Q: The target is the PTS sugar transporter subunit IIB from Mediterraneibacter.

Target sequence: MQGRPVKILIACGSGIATSTLAAQGVREICEERGIEAVIQKSNMSEVMSKASQVDIVFTTNMYREELPVPLMSVTALITGIGEEAVKKKCGDLLEEVASKI

Starting binder sequence: SMEEIIDILANAFVEKLKKVDSPEERDMIGQEMISVIRTVTIRRAKAGGEDLTDDIVDKRFMDMIRKVGKKVKERMANN

Modelled complex:
Amino acid sequence: MQGRPVKILIACGSGIATSTLAAQGVREICEERGIEAVIQKSNMSEVMSKASQVDIVFTTNMYREELPVPLMSVTALITGIGEEAVKKKCGDLLEEVASKI
Amino acid sequence: SMEEIIDILANAFVEKLKKVDSPEERDMIGQEMISVIRTVTIRRAKAGGEDLTDDIVDKRFMDMIRKVGKKVKERMANN
């Protein structure tokens, strides 16, 4: 049982549509899994400074630095290519994160 | 035409995807797909003399990424 909403950061290097599509996809996964979440958006330059304020980071760009929280690409939620595998992995990771808060 | 552009882009990305083996490489191609389609969307709007508001660009981008993505998935499944 989740004690509070999972804090999610969605970081994109592209325009507003990319972050909107990524947020929609992640929100749908949370709804399907029964995970309460709060989604915050940022650009890629803000990731390190904002990662300490959230439970998990999703990106649509390559990010190679180590973060204090889990990090996963969700580019497939935008392109649709490989979407099923990414939905499963994303949901499993979110469940894991939710169990620890 | 829009259909010709979508076809050309889908073929190009299918060929790139066939040449890579790792999840990381496939993810990079997906990121490239997003970038290229945004650029094409903007160039086509400029060529048509259209106002380049963020709303117009976003709607056109979302339509094109959906159509190209669909063709890529179909062509990867057929090969």

A: All structures and outcomes here are computed, with binding judged from modelled interfaces and never measured.

Q: The first candidate makes two swaps in the binder, Q31→M in helix 2 and D58→V in helix 3. How does it fare?

A: It is a better predicted binder and becomes the incumbent. Q31 lies against target T60, N61 and T75 and hydrogen-bonds to the backbone of target M62. Methionine gives up that bond but nestles against all four residues. V58 meets target A17 as aspartate does, without putting a charge beside a methyl group. Binder E24 also gains contact with target M62, and binder R38 a hydrogen bond to target T18. A better nonpolar match is a plausible cause, though neither swap can take the credit alone.

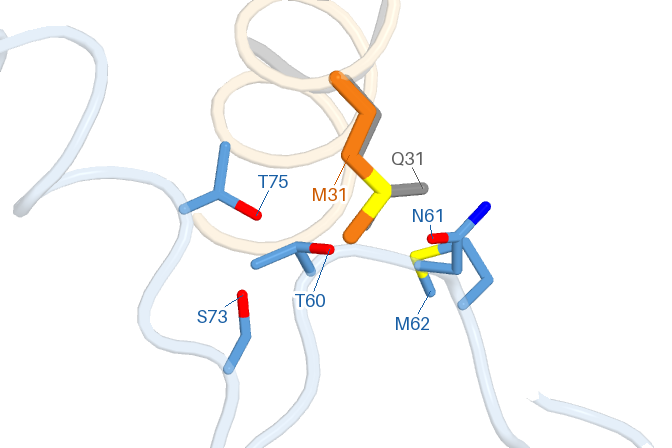
Q31→M beside target T60, N61, M62, S73 and T75, with the old side chain gray, the new one orange and target residues blue. These views use one predicted model apiece and draw its polar contacts as dashes; a bond that most other predictions lack is treated as absent in the text.

Q: What about D27→N in helix 2 with I65→F in helix 3?

A: The calculation strongly disfavors the pair and finds no reliable docking. In the incumbent, D27 hydrogen-bonds to target S73, and I65 rests against target I78 and T79. Asparagine removes the charge from that bond, while phenylalanine brings a larger, rigid ring. Either could be responsible.

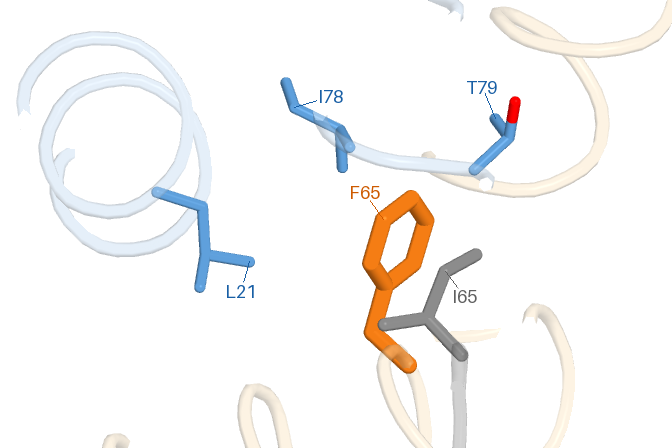
I65→F with target L21, I78 and T79.

Q: And M31→A alone?

A: That is predicted to be deleterious. Methionine spans target T60, N61, M62 and T75, whereas alanine only grazes the two threonines. Binder D27 picks up a hydrogen bond to target T75, but binder R38 loses its bond to target T18. A methyl group seems too small to engage this patch, so M31 stays.

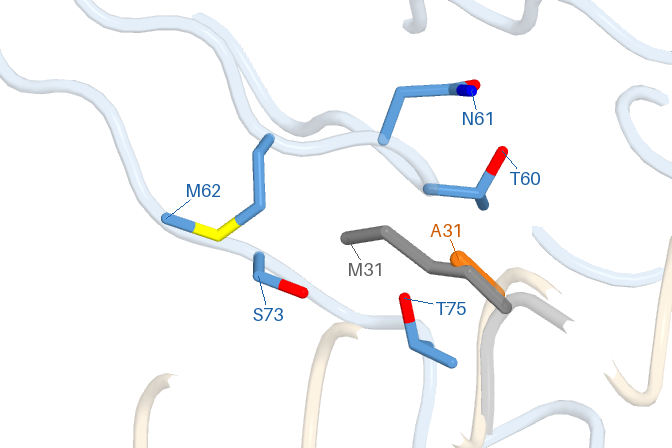
M31→A with target T60, N61, M62, S73 and T75.

Q: What happens with E24→D and M33→W in helix 2, plus K73→Q in helix 3?

A: This is a much poorer predicted binder, and its placement on the target is uncertain. The incumbent's E24 touches target M62 and forms a salt bridge with target R64. Its M33 lies on target T79 and I81, and its K73 on target G80 and I81. A shorter acid might miss the bridge, tryptophan might crowd its site, and glutamine lacks lysine's charge and reach. These effects cannot be separated.

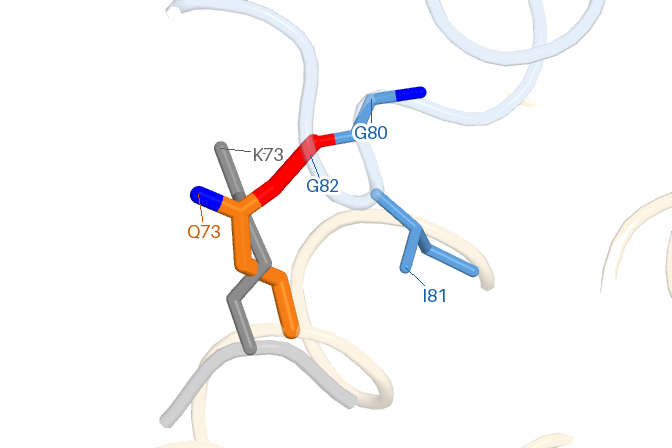
K73→Q with target G80, I81 and G82.

Q: Suppose the swaps are D27→L, I65→Q and K73→N.

A: Together they are predicted to be severely damaging, and no trustworthy complex emerges. Leucine cannot make D27's hydrogen bond to target S73. Glutamine puts a polar amide beside the hydrophobic target I78, and asparagine offers less chain than lysine to lay along target G80 and I81. Any of these could contribute.

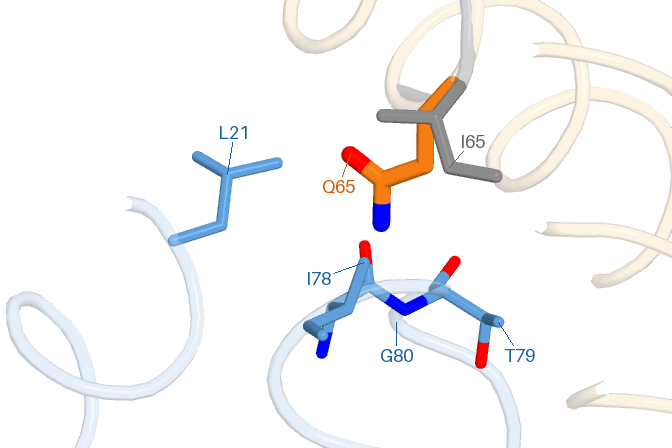
I65→Q laid onto the earlier design's pose, with target L21, I78, T79 and G80.

Q: How about D27→E with I65→L?

A: These too are heavily disfavored by the calculation, leaving the binding mode unresolved. Both preserve the chemical class, but glutamate extends the acid that meets target S73 by one carbon, and leucine shifts the branch that meets target I78 and T79. Exact geometry may matter at one or both sites.

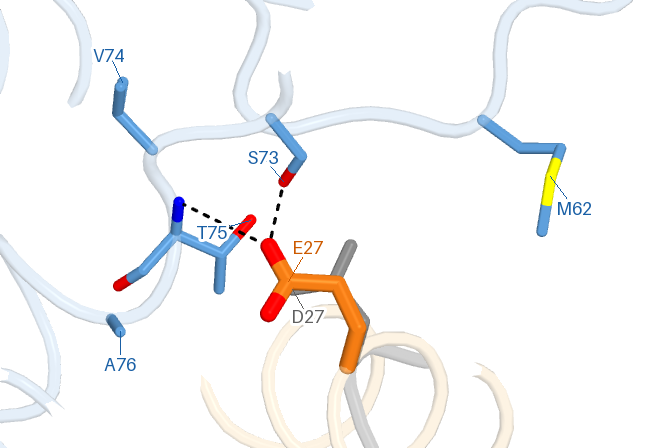
D27→E with target M62, S73, V74, T75 and A76.

Q: What do M33→T and S35→A, both in helix 2, do?

A: They make a far poorer predicted binder, with no dependable arrangement on the target. M33 reaches target T79 and I81, while S35 has no lasting contact. Threonine is shorter, more polar and less suited to a helix, so suspicion falls on position 33, though that swap is not isolated.

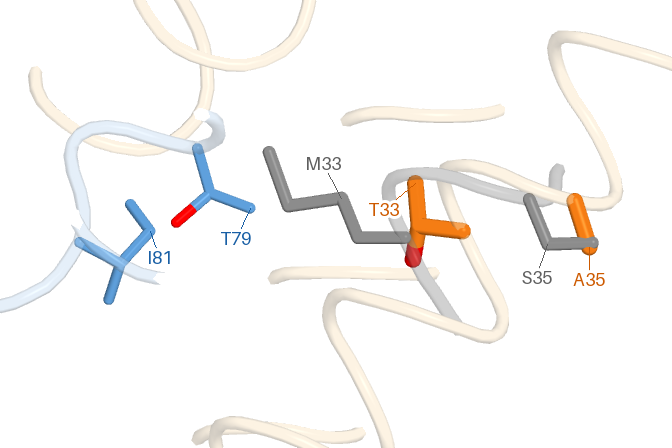
M33→T and S35→A with target T79 and I81.

Q: And R38→T, also in helix 2?

A: The swap is predicted to be neutral, and the incumbent stands. Arginine hydrogen-bonds to target T18 and the backbone of target S14, while threonine merely brushes target I16. Binder F61 gains contacts with target I16 and T18, as binder E24 loses target M62 and binder I65 loses target T79. Arginine's bonds appear dispensable, perhaps because exposed polar groups can bond to water instead.

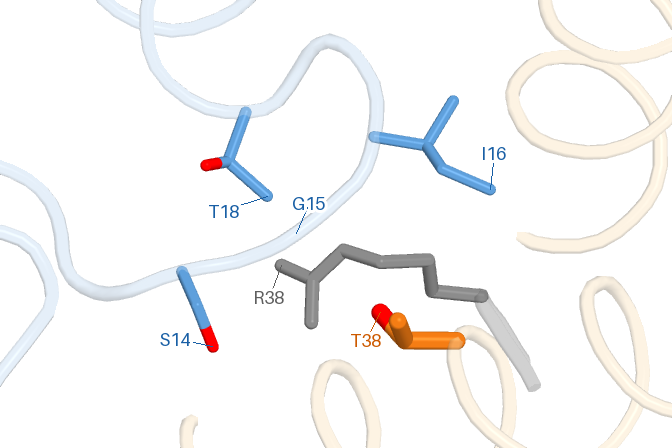
R38→T with target S14, G15, I16 and T18.

Q: What comes of E24→Y with I65→H?

A: The combination is predicted to be highly deleterious, and the model cannot settle on a docking. Tyrosine cannot reproduce E24's salt bridge with target R64, and histidine brings a polar ring where isoleucine meets target I78 and T79. Every candidate replacing I65 so far fares badly, but always with other swaps present.

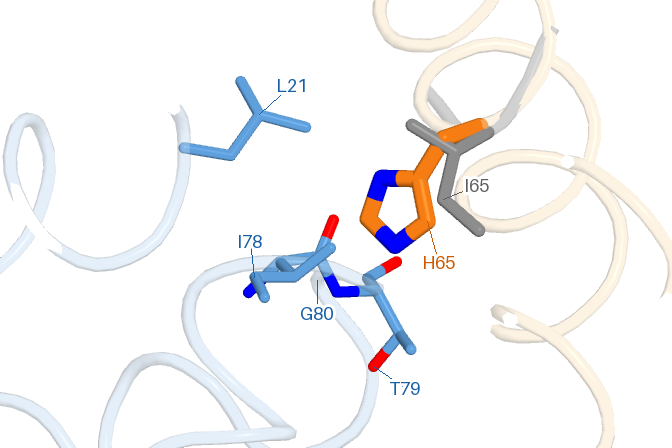
I65→H laid onto the earlier design's pose, with target L21, I78, T79 and G80.

Q: Consider F61→Y and R66→A, both in helix 3.

A: The calculation disfavors them by a wide margin. F61 sits among the nonpolar target residues A17, L21 and I78. Tyrosine keeps A17 and hydrogen-bonds to target T18, but loses the other two. Binder R38 also loses its bond to target T18, and binder I65 its contact with target T79. R66 only skims target L21 and Q24, and alanine has no regular partner. The lost hydrophobic packing at position 61 is the likelier cause, although the swaps come together.

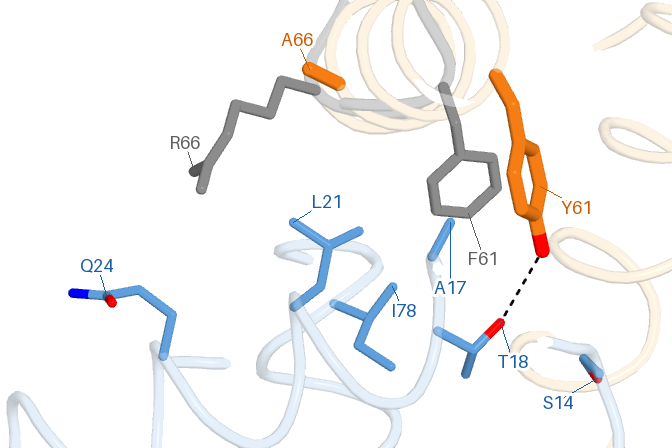
F61→Y and R66→A with target S14, A17, T18, L21, Q24 and I78.

Q: What does V72→W in helix 3 do by itself?

A: It is predicted to be very damaging, with no credible bound structure. Valine makes a compact contact with I81 in a target loop. Tryptophan is hydrophobic too, so its much greater bulk is the probable trouble.

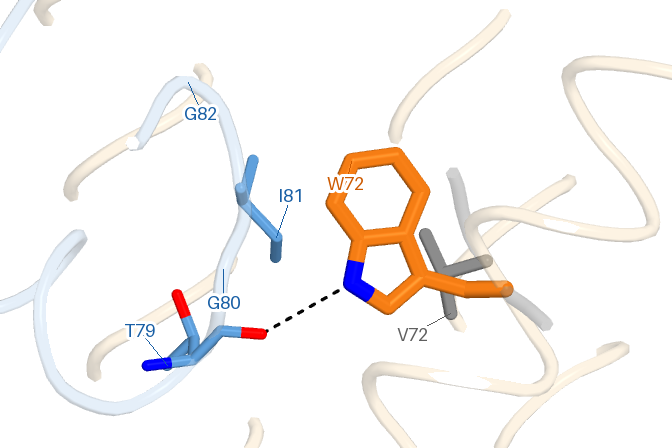
V72→W with target T79, G80, I81 and G82.

Q: And I34→A in helix 2?

A: This single swap gives a much poorer predicted binder, which the model cannot place with confidence. Isoleucine fits against target I78 and T79. Removing three of its carbons presumably leaves a gap, suggesting that I34 is a hydrophobic anchor.

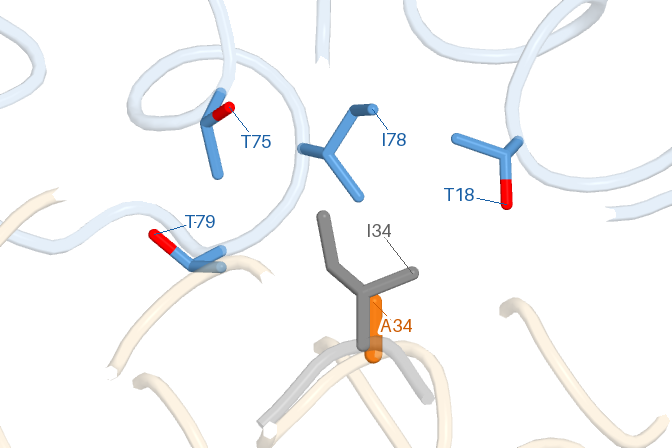
I34→A with target T18, T75, I78 and T79.

Q: How does M31→N with R38→Y compare?

A: The pair is predicted to be tolerated, without displacing the incumbent. Asparagine trades methionine's broad packing for a hydrogen bond to target T75. Tyrosine trades arginine's bonds to target S14 and T18 for contact with target A17. Binder V58 gains target T20, while binder L17 loses target I81. Unlike alanine, asparagine may compensate through its bond, or tyrosine may offset a loss.

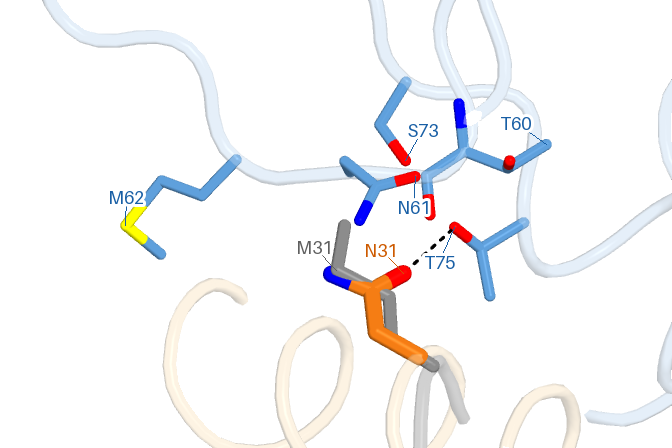
M31→N with target T60, N61, M62, S73 and T75.

Q: What about the binder's M62→Q, in helix 3?

A: It is favored by the calculation and becomes the incumbent, keeping M31 and V58. Both side chains lean on target L21. Elsewhere, binder V58 gains target T20, and binder K73 hydrogen-bonds to the backbone of target G80. Binder L17 loses target I81, and binder R38 loses its bonds to target S14 and T18. The binder may sit a little differently, but the local contact does not explain the gain.

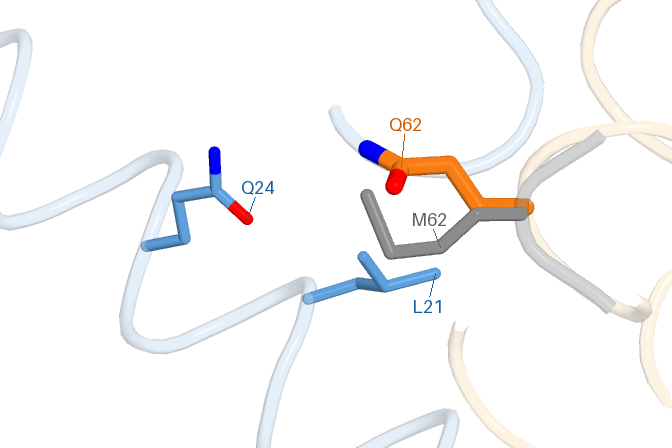
Binder M62→Q with target L21 and Q24.

Q: What follows from S22→D in a loop, A45→L in helix 2 and K73→R?

A: The trio is predicted to be advantageous, and all three carry forward in the new incumbent. Positions 22 and 45 have no persistent target contact before or after. Arginine keeps lysine's hydrogen bond to the backbone of target G80 and its contact with target I81, though it no longer lies against G80. Its guanidinium group suits a backbone carbonyl, but these contacts reveal neither why the candidate improves nor which swap matters.

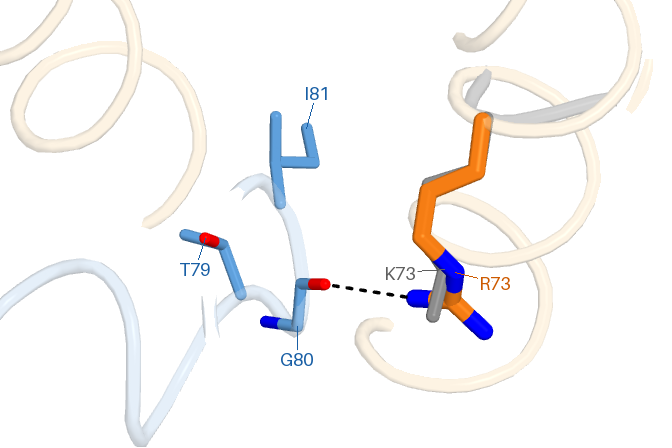
K73→R with target T79, G80 and I81.

Q: And E24→N with R38→W?

A: That candidate is a poorer predicted binder. Asparagine loses both the contact with target M62 and the salt bridge with target R64. Tryptophan settles against target G15 and A17, where the incumbent's arginine only grazes target S14 and G15, and binder L17 regains target I81. Since position 38 accepts other replacements, the missing bridge is the more plausible cost, though tryptophan's bulk could contribute.

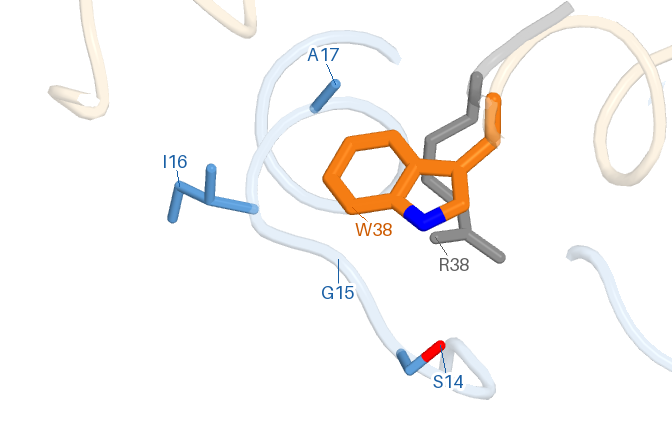
R38→W with target S14, G15, I16 and A17.

Q: Does Q62→N make a difference?

A: It is predicted to be neutral, so Q62 stays. The shorter amide still touches target L21, and binder L17 recovers its contact with target I81. With both amides faring alike, and glutamine ahead of methionine, this position may prefer a polar tip without demanding an exact length.

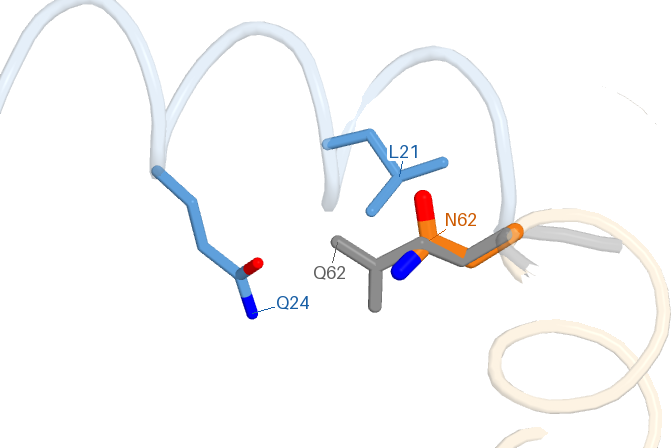
Q62→N with target L21 and Q24.

Q: What about E24→N and G30→A in helix 2, together with F61→L?

A: The calculation strongly disfavors this set. N24 keeps contact with target M62 but loses the bridge to target R64. Alanine at position 30, like glycine, only skirts target T75 and T79. Leucine retains target A17 but, as with tyrosine, lets go of target L21 and I78. Binder M31 also loses target N61 and M62, and binder D54 loses target I16, while binder R38 regains a bond to the backbone of target S14. The loss of phenylalanine's broad contact may compound that of the bridge, but no swap is isolated.

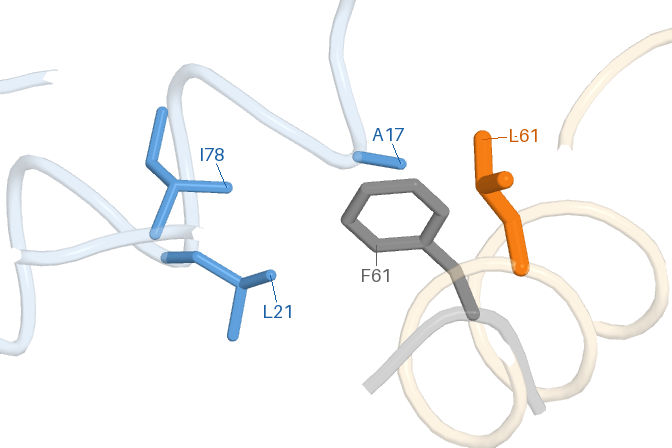
F61→L with target A17, L21 and I78.

Q: And M31→F with V58→E?

A: They are predicted to be severely deleterious, with no convincing docking. A rigid ring may not follow target T60, N61, M62 and T75 as flexible methionine does. Glutamate brings charge to the largely nonpolar patch that V58 covers, formed by target I16, A17, T20 and L21. Either swap could account for the result.

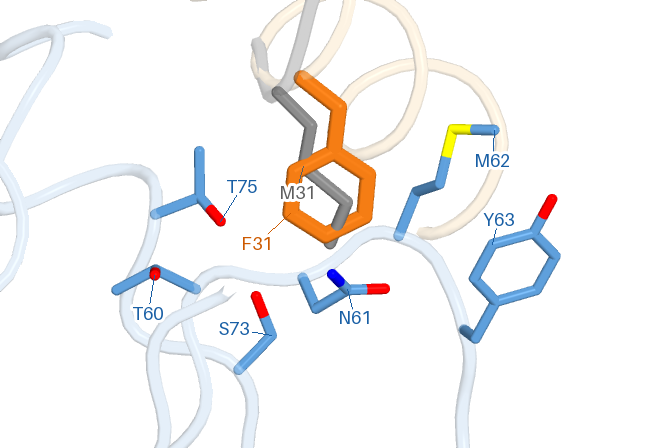
M31→F with target T60, N61, M62, Y63, S73 and T75.

Q: Which design comes out best overall?

A: The incumbent carrying S22→D, Q31→M, A45→L, D58→V, M62→Q and K73→R. It is a far better predicted binder than the start, and its interface is modelled with confidence.

Final binder sequence: SMEEIIDILANAFVEKLKKVDDPEERDMIGMEMISVIRTVTIRRLKAGGEDLTDDIVVKRFQDMIRKVGKKVRERMANN

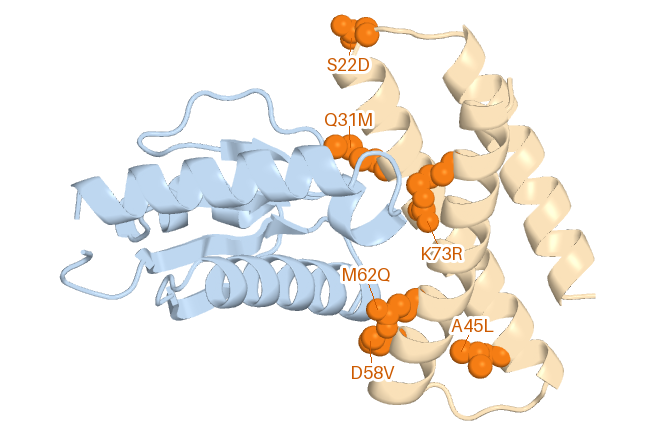
The whole final complex, with the target pale blue, the binder pale orange and the side chains that differ from the start as orange spheres.

Q: What does this target want from a binder?

A: The predictions favor closely fitted nonpolar side chains on binder helices 2 and 3. Single swaps give the clearest support, for I34 against target I78 and T79, a compact V72 against target I81, and M31 across target T60, N61, M62 and T75. Combined swaps suggest keeping M33 by target T79 and I81, V58 on the patch around target A17, F61 among target A17, L21 and I78, and I65 by target I78 and T79.

Around these, the favored design has E24 paired with target R64, D27 bonded to target S73, and R73 reaching the backbone of target G80, though none is varied alone. An amide at binder position 62 does well beside target L21, and position 38 is comparatively forgiving.

The calculations argue against cutting binder position 31 or 34 down to alanine or putting tryptophan at 72. More tentatively, they discourage an acid at 58, loss of the acid at 24, and even conservative replacements at 27, 61 and 65.